Student: I have two sequences here. The target is FIG027190, a putative transmembrane protein from Acetobacteraceae, possibly shown as a single domain: MKCLPLFLLVLPLFWREAQADTATMSPPASAITSPTAEEEALAVNILHHIGLVSQRENHFTETRQLHALKVPLHSEGTLRFIPPDRVEKLTLTPVQDSFIMQGDTAWLRHGQTPARAVPLHMSPALQVMAATIRGPLQGDVALLQQYYTLSATGDMGRWTLTMTPRTHDTGQIVRLVQIQGRNNSLDSLHLVLANGDVTDTAITSP
The starting design is a 73-residue minibinder: FLDLPFILPLIDADDDVDEDEFEDKLRDYFTDVFKENSDDDDDDDIDDLIEELVEFFVNQFKDYKEYAKNQEQ

Predicted complex (target, then binder):
Amino acid sequence: MKCLPLFLLVLPLFWREAQADTATMSPPASAITSPTAEEEALAVNILHHIGLVSQRENHFTETRQLHALKVPLHSEGTLRFIPPDRVEKLTLTPVQDSFIMQGDTAWLRHGQTPARAVPLHMSPALQVMAATIRGPLQGDVALLQQYYTLSATGDMGRWTLTMTPRTHDTGQIVRLVQIQGRNNSLDSLHLVLANGDVTDTAITSP
Amino acid sequence: FLDLPFILPLIDADDDVDEDEFEDKLRDYFTDVFKENSDDDDDDDIDDLIEELVEFFVNQFKDYKEYAKNQEQ
Repeated sequence: MKCLPLFLLVLPLFWREAQADTATMSPPASAITSPTAEEEALAVNILHHIGLVSQRENHFTETRQLHALKVPLHSEGTLRFIPPDRVEKLTLTPVQDSFIMQGDTAWLRHGQTPARAVPLHMSPALQVMAATIRGPLQGDVALLQQYYTLSATGDMGRWTLTMTPRTHDTGQIVRLVQIQGRNNSLDSLHLVLANGDVTDTAITSP
Repeated sequence: FLDLPFILPLIDADDDVDEDEFEDKLRDYFTDVFKENSDDDDDDDIDDLIEELVEFFVNQFKDYKEYAKNQEQ
């Protein structure tokens, strides 16, 4: 009885040995998690149940590992969702920030500075992020499938929803989204951006 | 920081980028993104939006850099 062949994928040097996954083939990282029909069906069912909730208000705590900062940023505040498409993230510490999104507009405020209105259509990256934030809360499977491959594990009592980029343009912005929850409640968000920045948000009831 | 995914490849925490250089990189980034996606007739309105966003993110940069310094103590 042997362990699996250890053939490490040396970072590839040659296309011919690109198949140099010689003995046993590990799937490519991008294809490792191609969902089964069951995993996709669970993801769709989770999103449907999330979309039945008419309004949400939650407390959050958050840790962000950002390239611009030498230490993690720890923050907390409130999250609100007001159907059909209004999201409010109000950060209370360490600095008062607000991010409010509705329709084609986001409003950004930092500390004591004036709020700024930004049209979401001004940038493909803003459109991707708007869909990423609102799509799960809306339960909008069709919208999310424009940007992501959807899968889930667990069951409705405790689930993990995974969203991975399905287009090159989306992959230039977001690497991975994972949401954990129970029934129609969201418990946590794990967001990995294409630049390697990581956000971990814990969500609790008021 | 919501928009930082689009600018962080330009800025690293270990860079000696001061506030003025950060501001210039932000302006260049927003100019490239927003003017490539807009009509030519809207350039003045786009320039105003760019300057408002630059001010917003420069202020965030200053405050979160100060936060990071305080946490390193």
How does it sit?

Tutor: It places three helices against the target. At the start of the binder, Leu2 lies against the target's Phe99 and Phe6 against its Ala125. Helix 2 adds Val33 and Phe34, beside target Ser123 and Met122. Helix 3 contributes most: Leu53 meets target Val118, Glu55 forms a salt bridge with Arg116, Phe56 covers Leu108 to His110, Asp63 hydrogen-bonds to His110, and Tyr67 rests on Leu73 and Pro94. Structures and outcomes alike are computed here, not measured, so whether any design really binds is unknown.

Student: Take Phe1 to Leu together with Gln60 to His. How does that design fare?

Tutor: Its predicted binding is strongly reduced, so the starting design remains the parent. The contacts don't explain this. Phe1 only grazes the target's Arg64, while Leu1 reaches Phe99 and Ile133. His60 keeps Gln60's place against target His110 and adds a hydrogen bond to it.

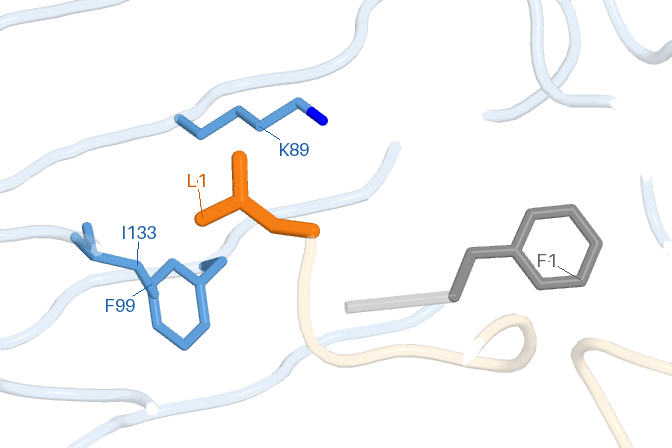
Phe1 (gray) to Leu (orange) beside target Lys89, Phe99 and Ile133 (blue), with the old binder laid onto the new pose. Throughout, dashed lines are the polar contacts of just the one model drawn; the description keeps to bonds found in a majority of the models.

Student: What about Leu2 to Arg with Tyr67 to Phe?

Tutor: This pair is strongly disfavored by the calculation, and the parent stays. Leu2 sits on the target's Phe99; Tyr67 touches Leu73 and Pro94 and hydrogen-bonds to the backbone of His74. In the new design neither residue can be placed reliably. A charged Arg probably suits the greasy surface around Phe99 poorly, but the two mutations can't be separated.

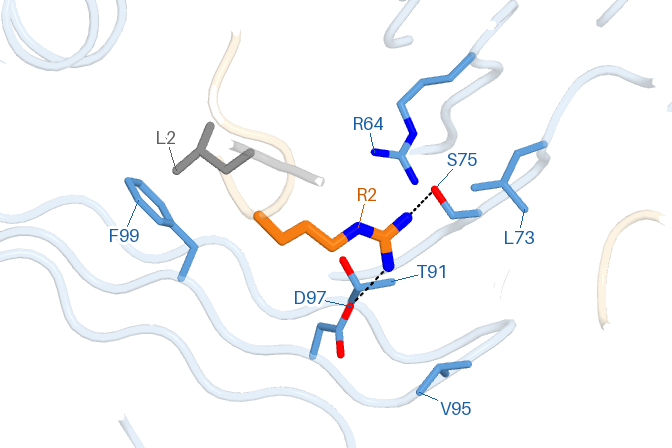
Leu2 to Arg, with target residues including Arg64, Leu73, Asp97 and Phe99.

Student: And Phe6 to Gln, combined with Asp63 to Glu?

Tutor: Predicted binding is reduced, and neither mutation is kept. Phe6 loses its contact with target Ala125, and Gln6 only skims Arg64. Glu63 still hydrogen-bonds to target His110 and also meets Val95. The pose shifts, and Pro9 and Val33 lose their contacts with Asn195 and Ser123. Swapping a hydrophobic ring for a polar side chain may be the cost, though this pair doesn't prove it.

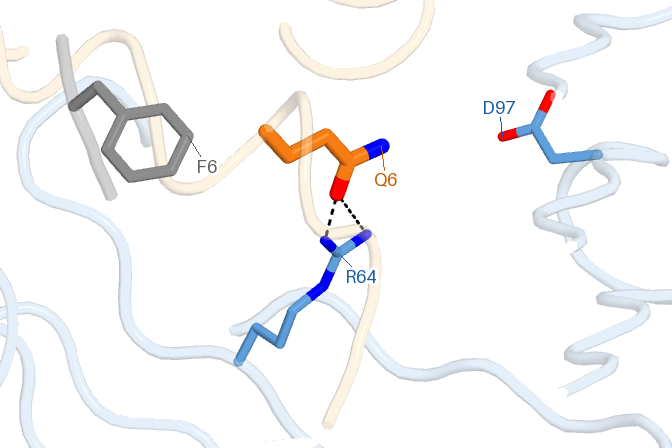
Phe6 to Gln near target Arg64 and Asp97, with the old binder laid onto the new pose.

Student: Toward the end of helix 3, suppose Ala68 becomes Lys and Gln71 becomes Asp.

Tutor: That design ranks much lower than the parent, which is retained. Ala68 has only light contact with the target's Leu69 and Val71, whereas Lys68 lies firmly against Val71. Asp71 loosens the hold that Gln71 has on the same Val71. The whole pose differs, and these local contacts don't say why.

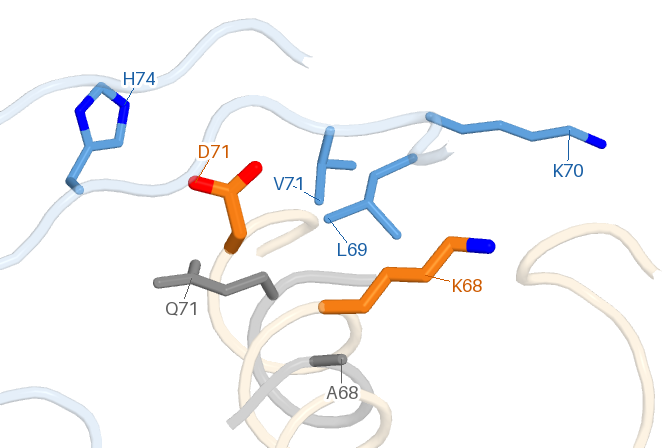
Ala68 to Lys and Gln71 to Asp, near target Leu69, Lys70, Val71 and His74.

Student: Now Phe56 to Leu with Asn59 to Ser, also in helix 3.

Tutor: Predicted binding is improved, so Leu56 and Ser59 both carry forward into a new parent. Phe56 spans the target's Leu108, Arg109 and His110; Leu56 keeps Leu108 and meets Arg116 instead. Residue 59 touches His110 lightly either way. Leu2 also gains contact with target Leu108. The contacts don't show which change matters.

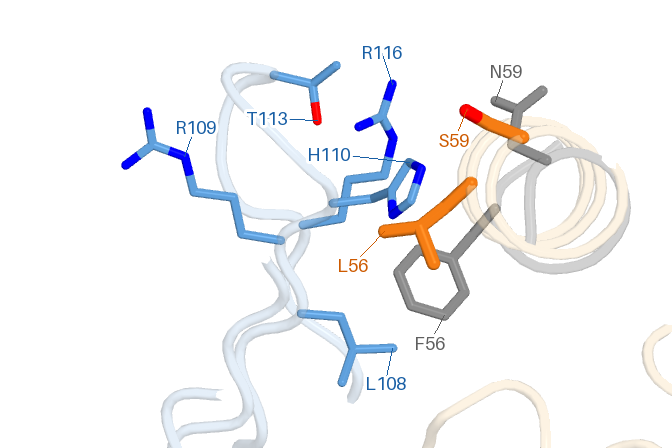
Phe56 to Leu and Asn59 to Ser, near target Leu108, Arg109, His110, Thr113 and Arg116.

Student: From that parent, four mutations at once: Leu2 to Ile, Ala13 to Val, Asp15 to Pro and Val33 to Glu.

Tutor: The calculation favors this design, and all four are kept in the new parent. Ile2 still lies on the target's Phe99 and Leu126, trading Leu108 for Met129. Val13 touches Ala68 only lightly, much as Ala13 does, and Pro15 holds the same Ala68 and Lys70 as Asp15. Glu33 adds a hydrogen bond to Ser123, a polar match that may help, but the four mutations share the credit. Nearby, the binder's Asp16 gains a salt bridge with target Lys70.

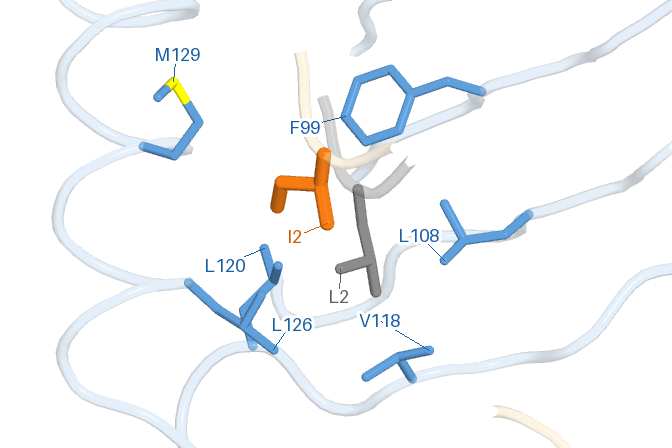
Leu2 to Ile among target Phe99, Leu108, Val118, Leu120, Leu126 and Met129.

Student: Next, Phe34 to Glu, Leu56 to Phe and Tyr67 to Asn.

Tutor: This one ranks lower, and the parent is unchanged. Phe34 rests on the target's Met122 and Ser123, while Glu34 makes no lasting contact. Phe56 swaps Arg116 for His110. Asn67 loses Leu73 and the hydrogen bond to the backbone of His74, keeping only a light touch on Pro94. A charged Glu is likely a poor partner for Met122, though all three mutations arrive together.

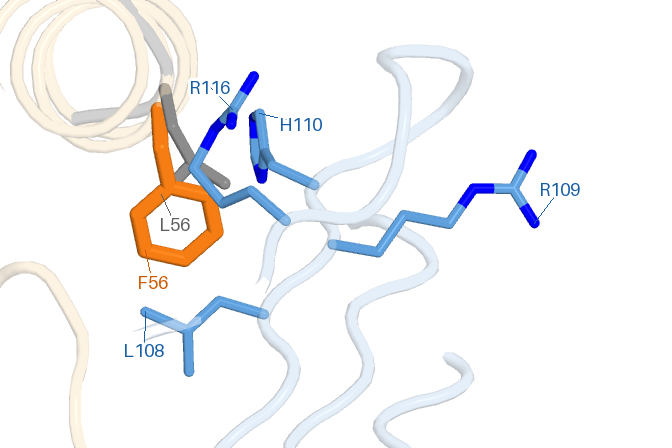
Leu56 to Phe near target Leu108, Arg109, His110 and Arg116.

Student: How about Val13 to Asn, Asn37 to Glu and Ser59 to Ala?

Tutor: Predicted binding is essentially unchanged, so the parent stays. Asn13 gains contact with the target's His67 and a hydrogen bond to Asn195. Glu37 moves from Pro124 to Met122. Ala59 loses the backbone hydrogen bond that Ser59 makes to His110. Perhaps the gains and losses cancel.

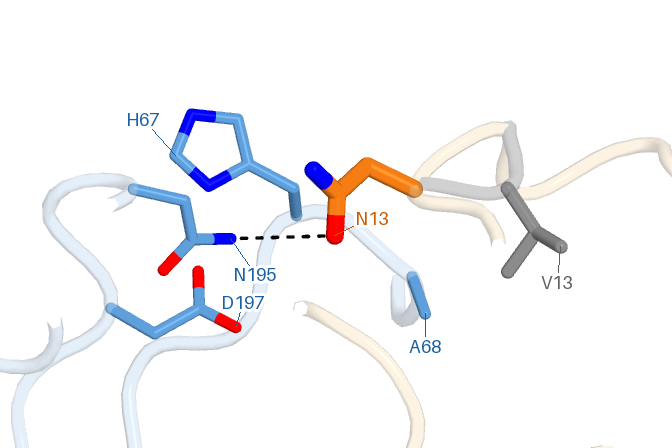
Val13 to Asn near target His67, Ala68, Asn195 and Asp197.

Student: Then a bulkier set: Pro5 to Ile, Glu33 to Trp, Phe34 to Trp and Tyr64 to Phe.

Tutor: Predicted binding falls sharply, and none of the four is adopted. Ile5 keeps the target's Arg64 but loses Leu66. Trp33 spreads over Met122, Ser123 and Pro124, while Trp34 hardly meets Met122, where Phe34 sits well. Phe64 retains Tyr64's contacts with Leu69 and Leu73. Phe1 also loses several contacts, including Phe99. Two large Trp side chains may crowd this spot, but the set doesn't isolate them.

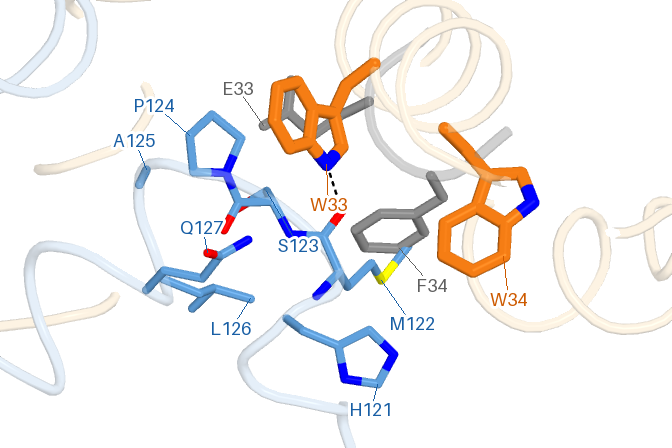
Glu33 to Trp and Phe34 to Trp, with target residues including Met122, Ser123, Pro124 and Leu126.

Student: In the other direction, three polar mutations: Phe1 to Ser, Pro5 to Asp and Pro9 to Asn.

Tutor: This design ranks higher, and Ser1, Asp5 and Asn9 join the parent. Phe1 covers a broad patch including the target's Leu79, Val87 and Ile133; Ser1 keeps only Phe99 and hydrogen-bonds to Lys89. Asp5 gives up Arg64 but gains Leu193 and a hydrogen bond to Thr199. Asn9 stays against Leu193 and Asn195, and its side chain hydrogen-bonds to the backbone of Ile173, Ala194 and Asn195. Those new polar contacts plausibly help, as a group.

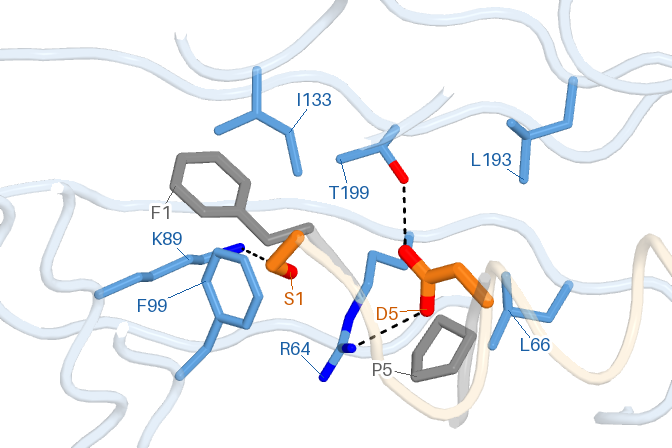
Phe1 to Ser and Pro5 to Asp, near target Arg64, Leu66, Lys89, Phe99, Ile133, Leu193 and Thr199.

Student: With that parent, try Ser1 to Met, Ile2 to Leu, Asp39 to Gly and Gln71 to Leu.

Tutor: No real change is predicted, and the parent is kept. Met1 drops the target's Lys89 and Phe99 for Ile133. Leu2 holds the same Phe99, Leu108 and Leu126 as Ile2, as two hydrophobic side chains of similar size might. Residue 39 has no lasting contact in either form, and Leu71 settles on Val71, which Gln71 only brushes.

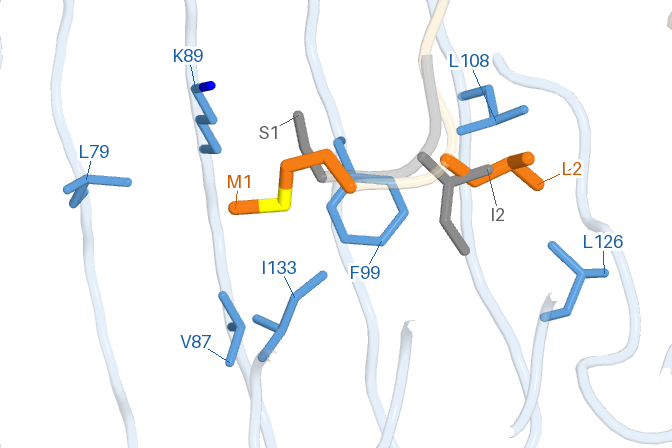
Ile2 to Leu and Ser1 to Met, with target residues including Lys89, Phe99, Leu108, Leu126 and Ile133.

Student: What do Leu53 to Asp and Lys65 to Phe do?

Tutor: They are strongly disfavored by the calculation, and the parent stands. Leu53 lies on the target's Val118 and Lys65 on Leu69; after the change, neither position is modelled reliably. Setting a charged Asp against Val118 is a likely problem, but Phe65 could contribute too.

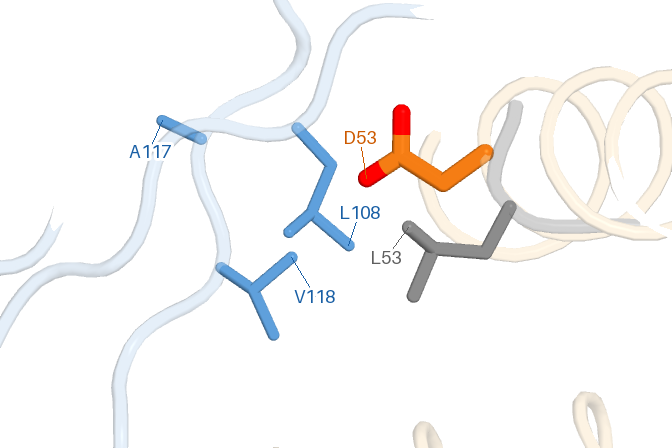
Leu53 to Asp near target Leu108, Ala117 and Val118, with the variant laid onto the earlier design's pose.

Student: Position 56 again, Leu to Tyr, with Tyr67 to Asn.

Tutor: Predicted binding is about level with the parent, which is retained. Tyr56 keeps the target's Leu108, Arg109 and Arg116 and adds His110. Asn67 keeps Pro94 but loses Leu73. At the binder's start, Ile2 exchanges Leu108 and Leu126 for Ile133. The contacts are rearranged with no clear net effect.

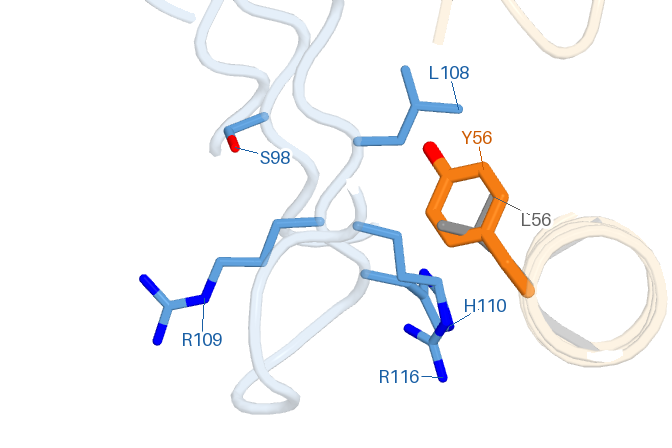
Leu56 to Tyr near target Ser98, Leu108, Arg109, His110 and Arg116.

Student: Consider Asn9 to Leu, Pro15 to Tyr and Phe34 to Val.

Tutor: This design ranks far lower, and the parent holds. Leu9 still touches the target's Ile173, Leu193, Ala194 and Asn195, but every side-chain hydrogen bond from Asn9 is gone. Tyr15 moves from His67 to Ala68 and Lys70, and Val34 stays on Met122. Leu has no polar group to replace those hydrogen bonds, a plausible part of the loss, though not an isolated one.

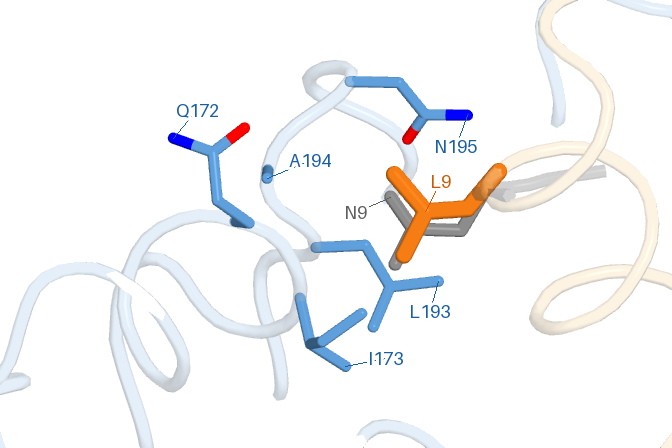
Asn9 to Leu near target Gln172, Ile173, Leu193, Ala194 and Asn195.

Student: And Ile2 to Val, Val13 to Ala and Leu49 to Arg?

Tutor: Predicted binding is reduced, so these are left out. Val2 keeps the target's Phe99 and gains Met129, but loses Leu108 and Leu126. Ala13 preserves the backbone hydrogen bond to His67. Arg49 leans on Pro119, and the binder's Glu52 gains a salt bridge with Arg116. Val is smaller than Ile and may fill the pocket less well, but Arg49 could matter as well.

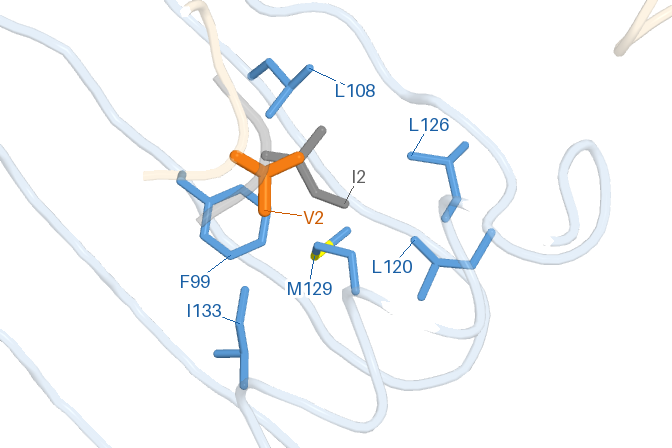
Ile2 to Val among target Phe99, Leu108, Leu120, Leu126, Met129 and Ile133.

Student: Finally for helix 1, Leu4 to Ile and Leu8 to Phe, plus Lys65 to Ile in helix 3.

Tutor: The calculation sees little difference, and the parent is unchanged. Ile4 remains at the edge of the contact. Phe8 keeps the target's Leu66 and Ala68, adds Leu69, and preserves the backbone hydrogen bond to Asn195. Ile65 stays on Leu69 just as Lys65 does. Keeping the old contacts fits the flat result.

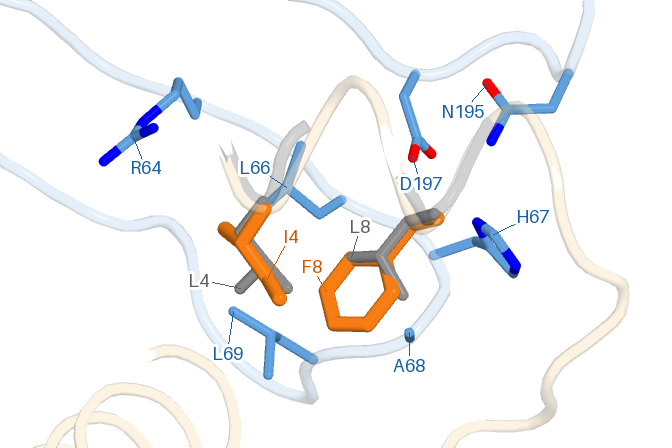
Leu8 to Phe and Leu4 to Ile, with target residues including Leu66, Ala68, Leu69 and Asn195.

Student: Which design stands at the end?

Tutor: The best is the parent created by Phe1 to Ser, Pro5 to Asp and Pro9 to Asn. It also carries Ile2, Val13, Pro15, Glu33, Leu56 and Ser59, and it ranks far higher than the starting design. Its sequence is: SIDLDFILNLIDVDPDVDEDEFEDKLRDYFTDEFKENSDDDDDDDIDDLIEELVELFVSQFKDYKEYAKNQEQ

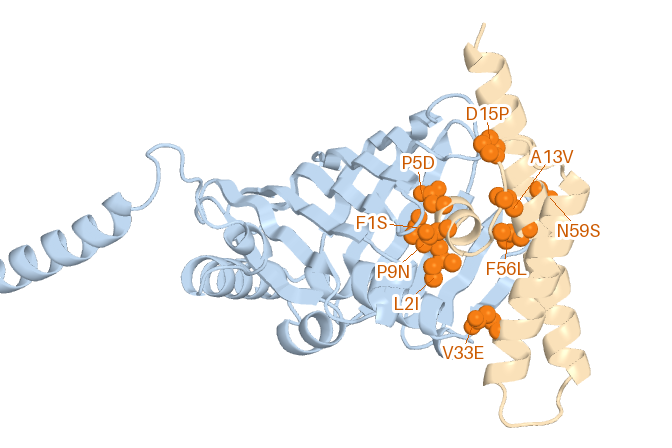
The whole final complex, with the target in pale blue, the binder in pale orange and the side chains that differ from the start as orange spheres.

Student: So what does this target want from a binder?

Tutor: The predictions favor a hydrophobic side chain at position 2, against the target's Phe99, Leu108 and Leu126. Ile and Leu both serve; Val and Arg appear only in lower-ranked designs. Phe6, Phe34 and Leu53 look worth keeping beside Ala125, Met122 and Val118, since designs that replace them rank lower, though always with other mutations present.

Polar side chains suit other spots. Asn9 can reach the backbone around Ala194, and Glu33 can pair with Ser123. Asp5 fits near Thr199. In helix 3, Glu55 and Asp63 engage Arg116 and His110; Glu55 is never varied, so its importance is untested.

Some positions are forgiving. Leu or Tyr works at 56, Leu or Phe at 8, and Lys or Ile at 65. Asn67 is tolerated in one design, so Tyr67 isn't strictly required. The predictions advise against putting charge on the hydrophobic patches, crowding Trp into positions 33 and 34, or giving up Asn9's hydrogen bonds, with the caution that none of these was tested alone.